# Fitting a nanobody to a helical surface of a TfoX domain

A helical surface that mixes small, nonpolar side chains with long, charged ones poses a problem of both shape and solvation. A binder must come close enough to exclude water from the nonpolar patches without burying charges that have no partner. Such a site occurs on the target here, a TfoX N-terminal domain-containing protein from Asanoa.

Target sequence: MVRDEGLATQVRELVAGDPGVDERRMFGSLIFMVDGNMACGVRDDGLLVRVGKEATEAALAEPHVTPFEMGGGRRPGGWVVVGPAGLASEAALRDWVGRGVAYARTLPAK

Starting nanobody sequence: QLQLQESGPGLVKPSETLSLTCTVSGGPVGEVLYSWGWIRQPPGKGLEWIGHILYGGLTRYNPSLENRVTISVDTSKNQFSLKLSSVTAADTAVYYCARGLVLRLRIDHRGQGTLVTVSS

The two are predicted to dock like this:
């Protein structure tokens, strides 16, 4: 699957300097890991963001945010997809990446 | 300009709860990109991270302290707080509140610190 290399570069720049961050390819996406926990992922259709189960309903009410669906129509709780229109400004991208990173930082390191 | 000011009792009896408040001016405590935390320095020792709170009430604590620590935020007062239960003399330290950068895992502002002594 071809990822949006422009978006991947922007996310990489936002999290630069944190040695606990790494990148992994999985689920057809480029996933950014924080101390071994998935935080967000670059997809062809936007940004996958781990907001946590409690924040999912509120995040889905925001513009350009849709449910994350896996193969077979499954919707794991705690994840949303932000479409390109929701990432149009540097501030919007930084905010969504920040949400995913913040959630991952609350989890035990792996 | 952002300022952080610790407040609370400087003397706490053993077995009681240490309670500190950090008052933040020059910026709100609810922003996604910042974390709000506590560190301490016992006399003659290095700095020890206690924990932090992020947007939405998400918390993470030092595993060695997590059974005794609660960090919370009051957005209406623009404050965040530390409660450390069941204190002993080993909890005597200078306590600092701090703002961290979520994306860089780094403190960018710290209060001046307040000494808390645990003593009968």
């Amino acid at each position: 699957m071809v990822r949006d290399e422009g978006l991947a570069t922007q996310v990489r720049e936002l999290v630069a300097g944190d040695p606990g961050v790494d990148e992994r390819r999985m689920f057809g996406s480029l996933i950014f890991m924080v101390d071994g926990n998935m935080a967000c992922g670059v997809r062809d259709d936007g940004l996958l963001v781990r907001v946590g189960k409690e924040a999912t309903e509120a995040a889905l009410a925001e513009p350009h945010v849709t449910p994350f669906e896996m193969g077979g129509g499954r919707r794991p709780g705690g994840w949303v997809v932000v479409g390109p229109a929701g990432l149009a400004s540097e501030a919007a991208l930084r905010d969504w990446v920040g949400r995913g990173v913040a959630y991952a930082r609350t989890l035990p390191a792996k | 300009q952002l300022q952080l000011q610790e407040s609370g009792p400087g003397l706490v009896k053993p077995s009681e709860t240490l309670s500190l408040t950090c008052t933040v001016s020059g910026g709100p405590v609810g922003e996604v990109l910042y974390s709000w935390g506590w560190i301490r320095q016992p006399p003659g020792k290095g700095l020890e991270w206690i924990g932090h709170i992020l947007y939405g009430g998400l918390t993470r604590y030092n595993p060695s302290l997590e059974n005794r620590v609660t960090i919370s935020v009051d957005t209406s007062k623009n404050q965040f707080s530390l409660k450390l239960s069941s204190v002993t003399a080993a909890d005597t330290a200078v306590y600092y509140c701090a703002r961290g950068l979520v994306l860089r895992l780094r403190i960018d502002h710290r209060g001046q610190g307040t000494l808390v002594t645990v003593s009968s």

Every structure and binding outcome described here is computed rather than measured. Residues are numbered sequentially along each chain, without an antibody numbering scheme. Each variant is built on, and compared with, the best design so far, called the template. All replacements are in the binder, in or beside its binding loops CDR1, CDR2 and CDR3.

## 1. Arg60Lys

In CDR2 of the starting binder, Arg60 rests against target Thr106. Arg60Lys gives a much better predicted binder and enters the template. Lysine keeps the contact and adds a hydrogen bond to the backbone of target Leu107. Its compact ammonium group probably reaches that backbone more easily than the broad guanidinium group of arginine.

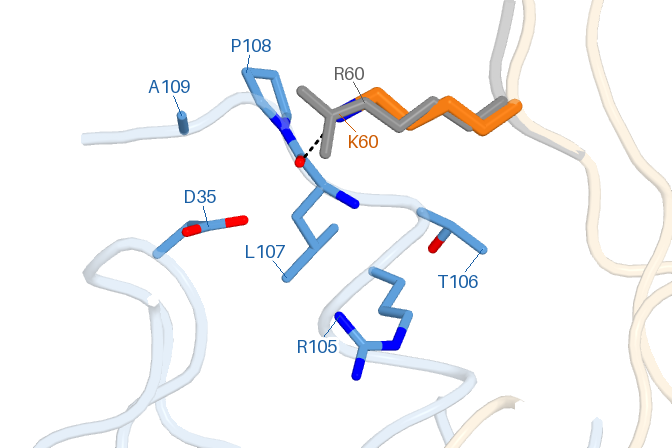
Arg60Lys, with the old side chain in gray, the new one in orange, and target residues including Thr106 and Leu107 in blue. These views use one predicted model apiece and draw its polar contacts as dashes; only those that persist from model to model count as bonds in the text.

## 2. Tyr55Trp and Arg104Gly

Tyr55 in CDR2 lies against target Arg99 and Ala102, while Arg104 in CDR3 grazes target Gly17 and Arg105. Together, Tyr55Trp and Arg104Gly are predicted to disfavor binding strongly. The variant has no reliably modelled binding position. A larger ring or a more flexible loop could be responsible, but the two effects cannot be separated.

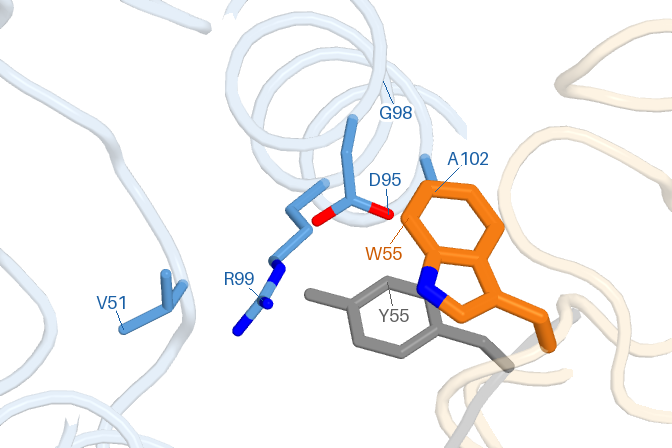
Tyr55Trp, laid onto the template's pose near target Arg99 and Ala102.

## 3. Tyr55Phe and Lys60Leu

Tyr55Phe removes the hydroxyl from the ring beside target Arg99 and Ala102, and Lys60Leu removes the amine that bonds to target Leu107. The pair greatly weakens predicted binding. The model settles on no dependable complex. Leucine cannot make lysine's hydrogen bond, which is a plausible cost, although the missing hydroxyl may also matter.

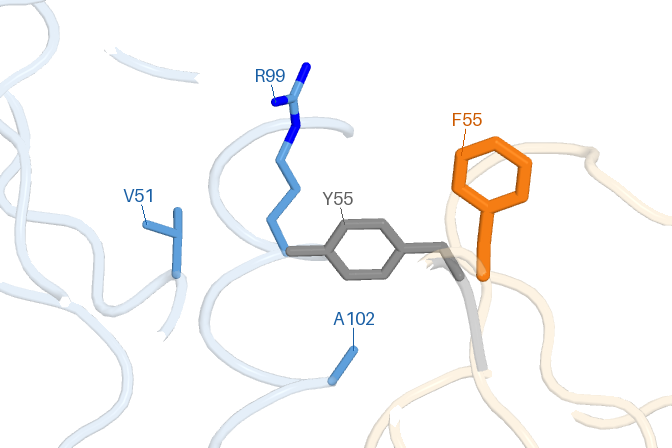
Tyr55Phe, superimposed on the template's pose beside target Arg99 and Ala102.

## 4. Leu33Phe and Leu105Ser

Leu33 in CDR1 contacts target Arg94, and Leu105 in CDR3 contacts target Arg105. Carrying Leu33Phe and Leu105Ser, the binder is predicted to be severely impaired relative to the template. Its placement is uncertain, so contacts cannot show whether the aromatic ring, the small polar serine or both are at fault.

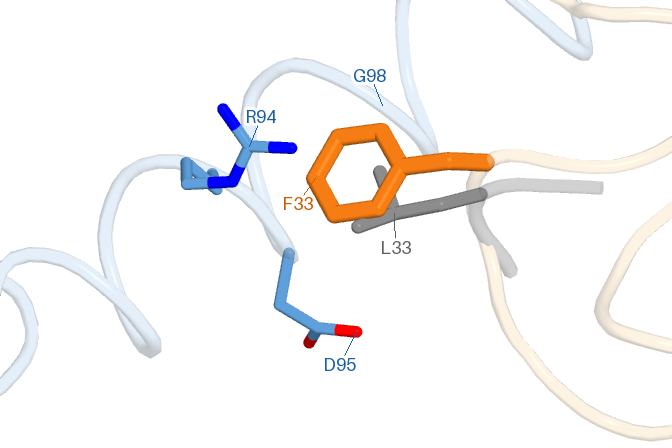
Leu33Phe with target Arg94, Asp95 and Gly98.

## 5. Val102Tyr

Val102 in CDR3 sits against target Val101 and Ala102, and its backbone forms a hydrogen bond with target Arg105. For predicted binding, Val102Tyr is highly detrimental. No convincing bound arrangement emerges. Tyrosine is probably too large for a position where the loop's backbone comes so near the target.

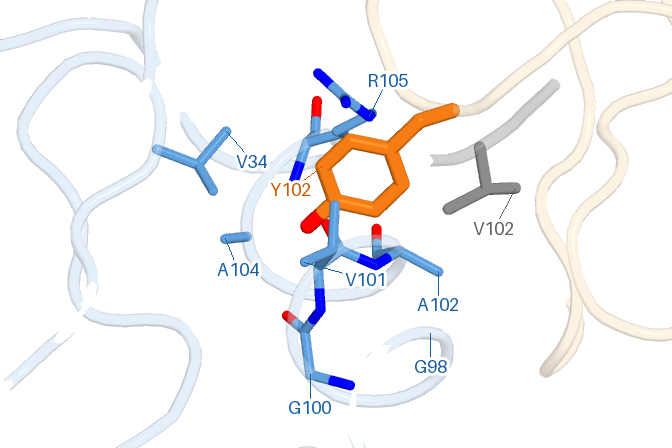
Val102Tyr, laid onto the template's pose near target Val101, Ala102 and Arg105.

## 6. Thr59Ser and Leu103Phe

Thr59 in CDR2 only brushes target Thr106, whereas Leu103 in CDR3 nestles among target Leu14, Val97 and Val101. After Thr59Ser and Leu103Phe, binding is expected to be much reduced.

Serine keeps the light contact. Phenylalanine loses target Leu14 and adds target Val15, Arg94 and Gly98. The ring may fit poorly despite its wider reach, though this pair does not isolate its effect.

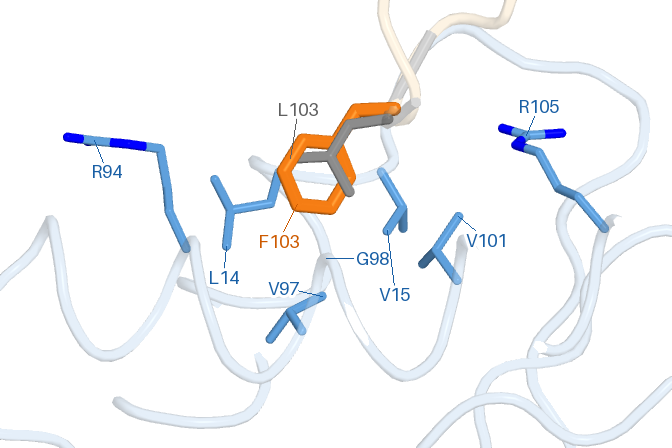
Leu103Phe among target Leu14, Val15, Arg94, Val97, Gly98 and Val101.

## 7. Leu54Val and Val102Ile

Leu54 in CDR2 and Val102 in CDR3 both touch target Ala102, and the valine also meets target Val101. Leu54Val with Val102Ile makes a worse predicted binder. Both positions retain their partners, including the backbone hydrogen bond to target Arg105, and binder Leu103 gains contact with target Arg94. The contacts do not explain the decline.

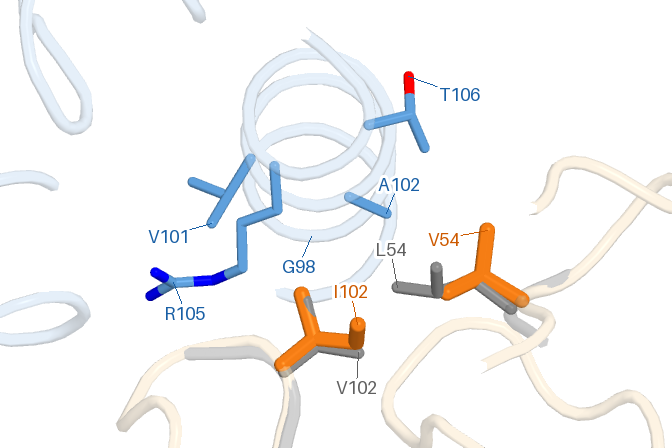
Leu54Val and Val102Ile with target Val101, Ala102 and Arg105.

## 8. Val32Ile and Arg104Asp

Val32 in CDR1 covers target Asp95, Gly98 and Arg99, while binder Arg104 skims target Gly17 and Arg105. In the model, Val32Ile and Arg104Asp together strongly disfavor binding. No trustworthy complex results. Extra bulk against the helix and charge reversal in CDR3 are both possible causes.

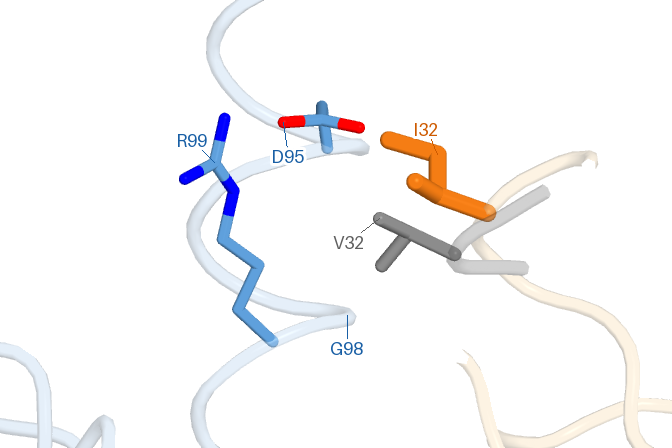
Val32Ile, superimposed on the template's pose beside target Asp95, Gly98 and Arg99.

## 9. Gly56Leu and Leu105Gly

Gly56 in CDR2 has no consistent partner on the target, and binder Leu105 leans on target Arg105. Gly56Leu with Leu105Gly improves predicted binding, and both join Lys60 in the template.

The new residues make only glancing contacts, Leu56 with target Ala55 and Gly105 with target Asp18 and Arg105. Elsewhere in the binder, Leu103 gains target Arg94, Arg104 gains a hydrogen bond to the backbone of target Glu13, and Val32 loses target Asp95. Glycine may let CDR3 settle more favorably, but neither replacement can be credited alone.

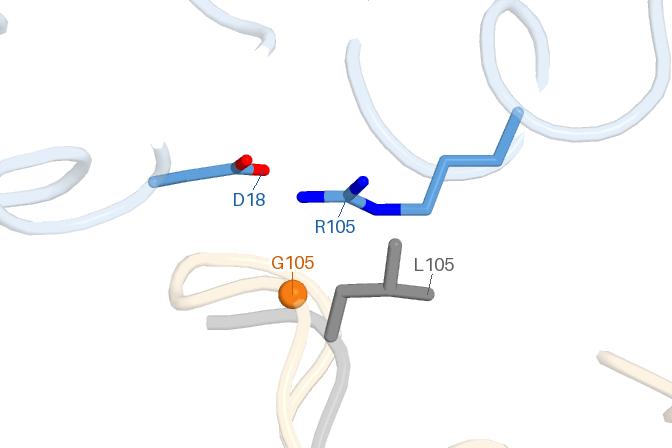
Leu105Gly beside target Asp18 and Arg105.

## 10. Val32Glu and Arg104His

Binder Val32 now rests on target Gly98 and Arg99, and binder Arg104 donates hydrogen bonds to the backbone of target Glu13 and Ala16. With Val32Glu and Arg104His, the binder is greatly impaired in modelled binding relative to the template. Its position is unresolved. Glutamate may bring charge into a close-packed spot, and histidine may be too short to replace arginine's bonds.

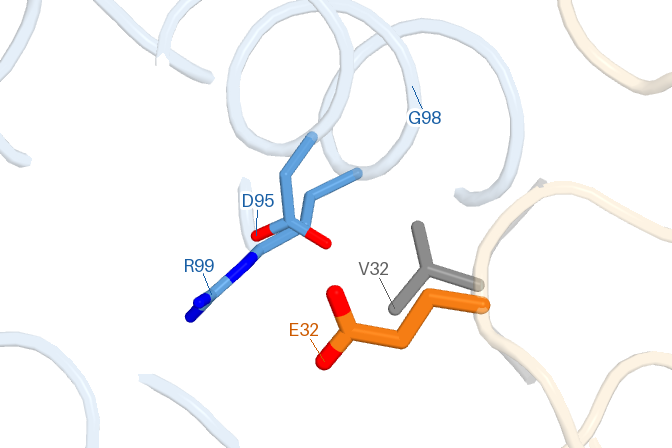
Val32Glu, laid onto the template's pose near target Asp95, Gly98 and Arg99.

## 11. Lys60Tyr

Binder Lys60 touches target Thr106 and bonds to the backbone of target Leu107. As far as predicted binding goes, Lys60Tyr is very detrimental. The variant cannot be placed with confidence. A rigid ring probably cannot present its polar group as a slender, flexible lysine does.

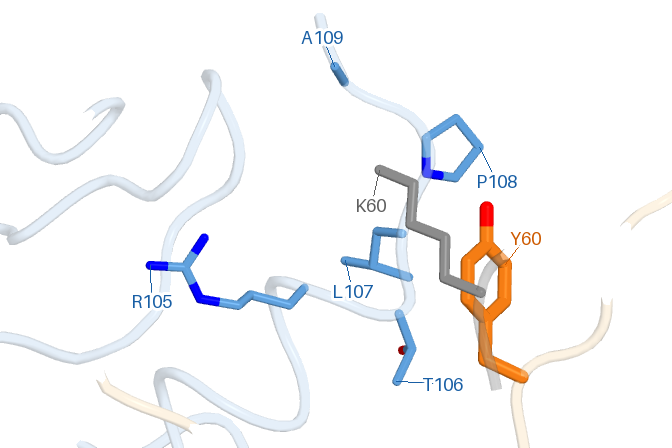
Lys60Tyr with target Thr106, Leu107 and Pro108.

## 12. Val32Leu

Binder Val32 meets the target helix at Gly98 and Arg99. After Val32Leu, computed binding is sharply reduced. There is no well-defined complex to inspect. Because glycine has no side chain, valine can lie close to the helix backbone, and the longer leucine may hold the two proteins apart.

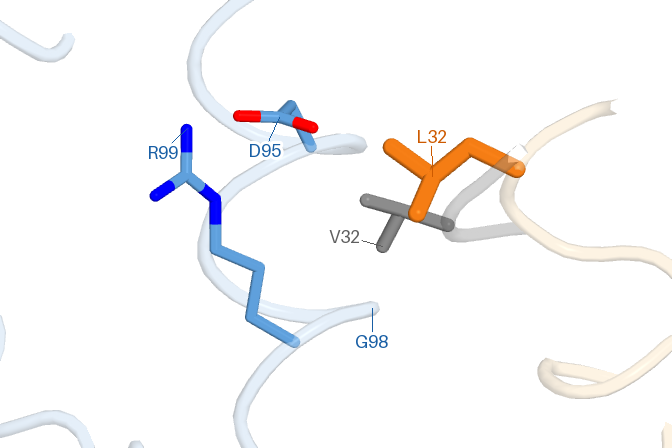
Val32Leu beside target Asp95, Gly98 and Arg99.

## 13. Gly105Asp

Binder Gly105 lies at the edge of contact with target Asp18 and Arg105. Gly105Asp yields a far worse predicted binder.

Aspartate presses against target Arg105 and forms a salt bridge with it, but also approaches the like charge of target Asp18. Binder Lys60 gains a hydrogen bond to the backbone of target Arg105, while binder Leu103 loses target Leu14 and binder Arg104 loses its bond to target Glu13. Repulsion and loop disturbance apparently outweigh the gains.

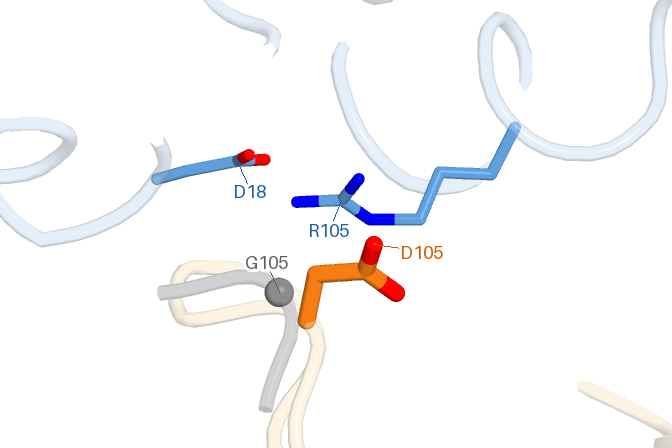
Gly105Asp with target Asp18 and Arg105.

## 14. Leu103Phe

Binder Leu103 spans target Leu14, Arg94, Val97, Gly98 and Val101. On its own, Leu103Phe is predicted to disfavor binding heavily. No reliable binding mode is found. Together with variant 6, this suggests that the largely nonpolar patch accommodates a branched aliphatic side chain better than a flat ring.

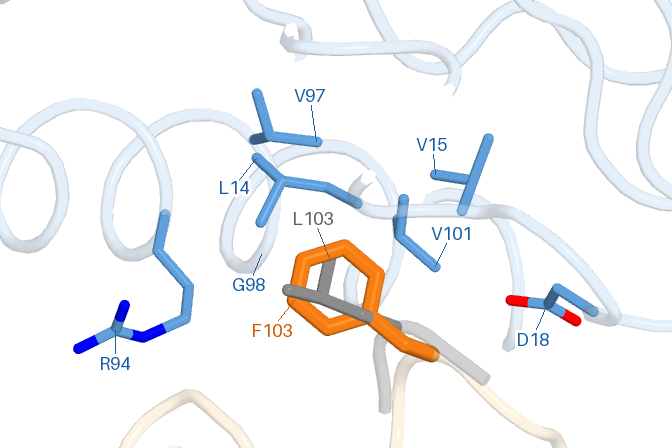
Leu103Phe among target Leu14, Arg94, Val97, Gly98 and Val101.

## 15. Val32Ile

Val32Ile adds one carbon to the binder side chain facing target Gly98 and Arg99. The replacement markedly weakens modelled binding. Isoleucine keeps both contacts and also reaches target Asp95, so no lost contact accounts for the result. As with leucine, a strict size limit is a reasonable inference.

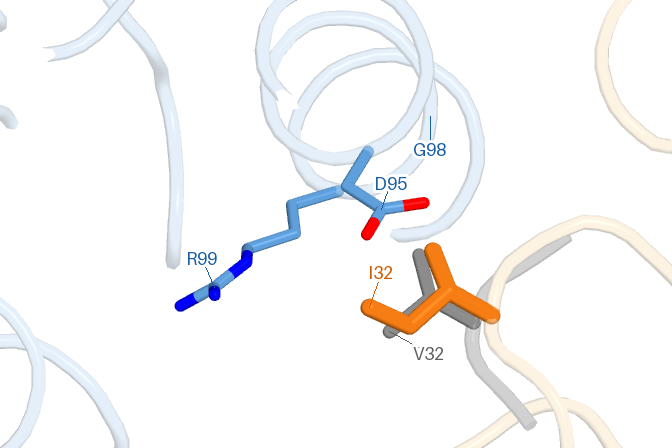
Val32Ile with target Asp95, Gly98 and Arg99.

## 16. Gly105Glu

Gly105Glu places a long acidic side chain where the binder only grazes target Asp18 and Arg105. Carrying it, the binder is expected to bind far less well than the template.

Glutamate lies against target Arg105 in a salt bridge, but comes near target Asp18 and Asp35. Binder Leu103 loses target Gly98, and binder Arg104 again loses its bond to target Glu13. As with aspartate, the ion pair seems not to repay the nearby repulsion and lost contacts.

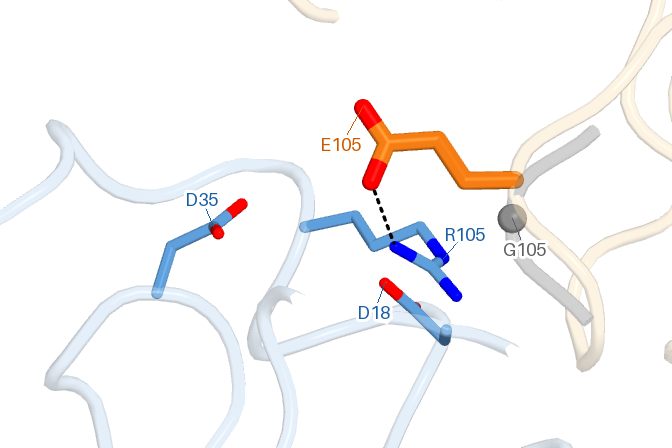
Gly105Glu with target Asp18, Asp35 and Arg105.

## 17. Arg104Asn

Binder Arg104 reaches the backbone of target Glu13 and Ala16. In terms of computed binding, Arg104Asn is strongly detrimental. Asparagine rests on target Gly17 and makes neither hydrogen bond, and binder Leu103 loses target Gly98. The short amide probably cannot span the backbone carbonyls that arginine engages.

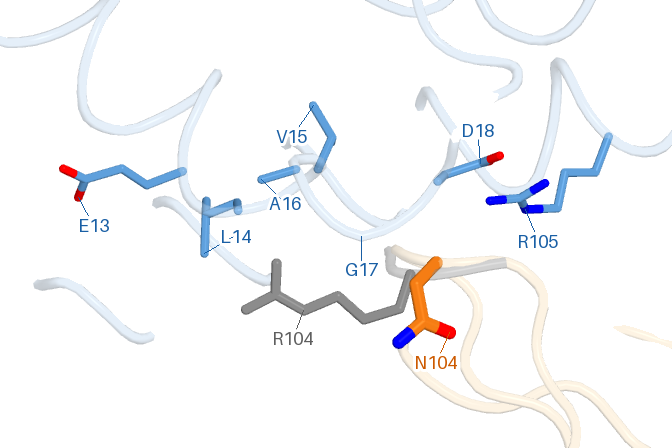
Arg104Asn near target Glu13, Ala16 and Gly17.

## 18. Thr59Tyr

Thr59 in CDR2 makes only marginal contact with target Thr106. After Thr59Tyr, predicted binding is improved, and the replacement is kept. Tyrosine touches that threonine just as lightly, but neighboring binder Leu58 gains contact with target Ala102. The benefit may therefore be indirect, arising from the way CDR2 sits on the helix.

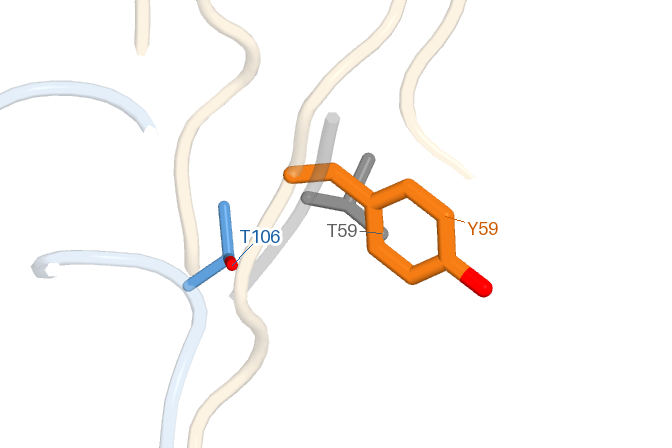
Thr59Tyr beside target Thr106.

## The resulting design and what the target favors

The best design overall carries Gly56Leu, Thr59Tyr, Arg60Lys and Leu105Gly. It is predicted to bind far better than the starting nanobody, and its interface is modelled with confidence.

Final sequence: QLQLQESGPGLVKPSETLSLTCTVSGGPVGEVLYSWGWIRQPPGKGLEWIGHILYLGLYKYNPSLENRVTISVDTSKNQFSLKLSSVTAADTAVYYCARGLVLRGRIDHRGQGTLVTVSS

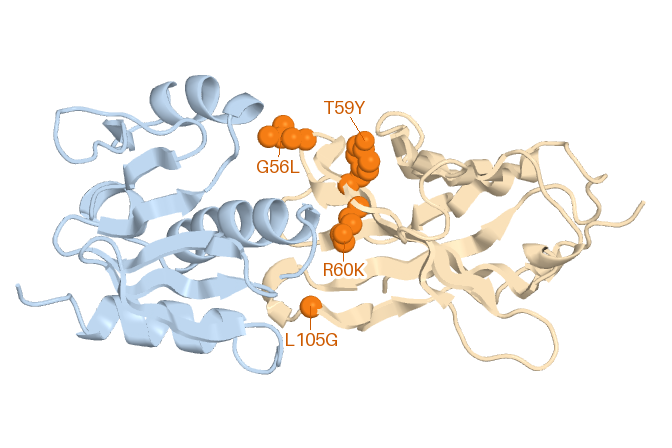
The whole final complex, with the target in pale blue, the binder in pale orange, and side chains that differ from the start as orange spheres.

The predictions favor a binder that lays closely fitted, mostly nonpolar side chains along the target helix from Arg94 to Thr106. In CDR3, Leu103 bridges that helix and target Leu14, while Val102 covers target Val101 and Ala102 and bonds through its backbone to target Arg105. In CDR1, Val32 meets target Gly98 and Arg99, and Leu33 meets target Arg94. In CDR2, Leu54, Tyr55 and Leu58 gather around target Ala102.

At the margins, the predictions favor long, positively charged side chains near the target backbone. Binder Arg104 bonds to target Glu13 and Ala16. Lysine is preferred at binder position 60, against target Thr106, although its hydrogen bond to target Leu107 is not evident in the final model. Tyrosine at binder position 59 is also favored, as is the pairing of Leu56 with Gly105, despite little direct contact.

The models argue against enlarging binder Val32, placing aromatic rings at binder positions 60, 102 or 103, and shortening binder Arg104. They also disfavor an acidic side chain at binder position 105, where a salt bridge to target Arg105 brings a negative charge close to target Asp18.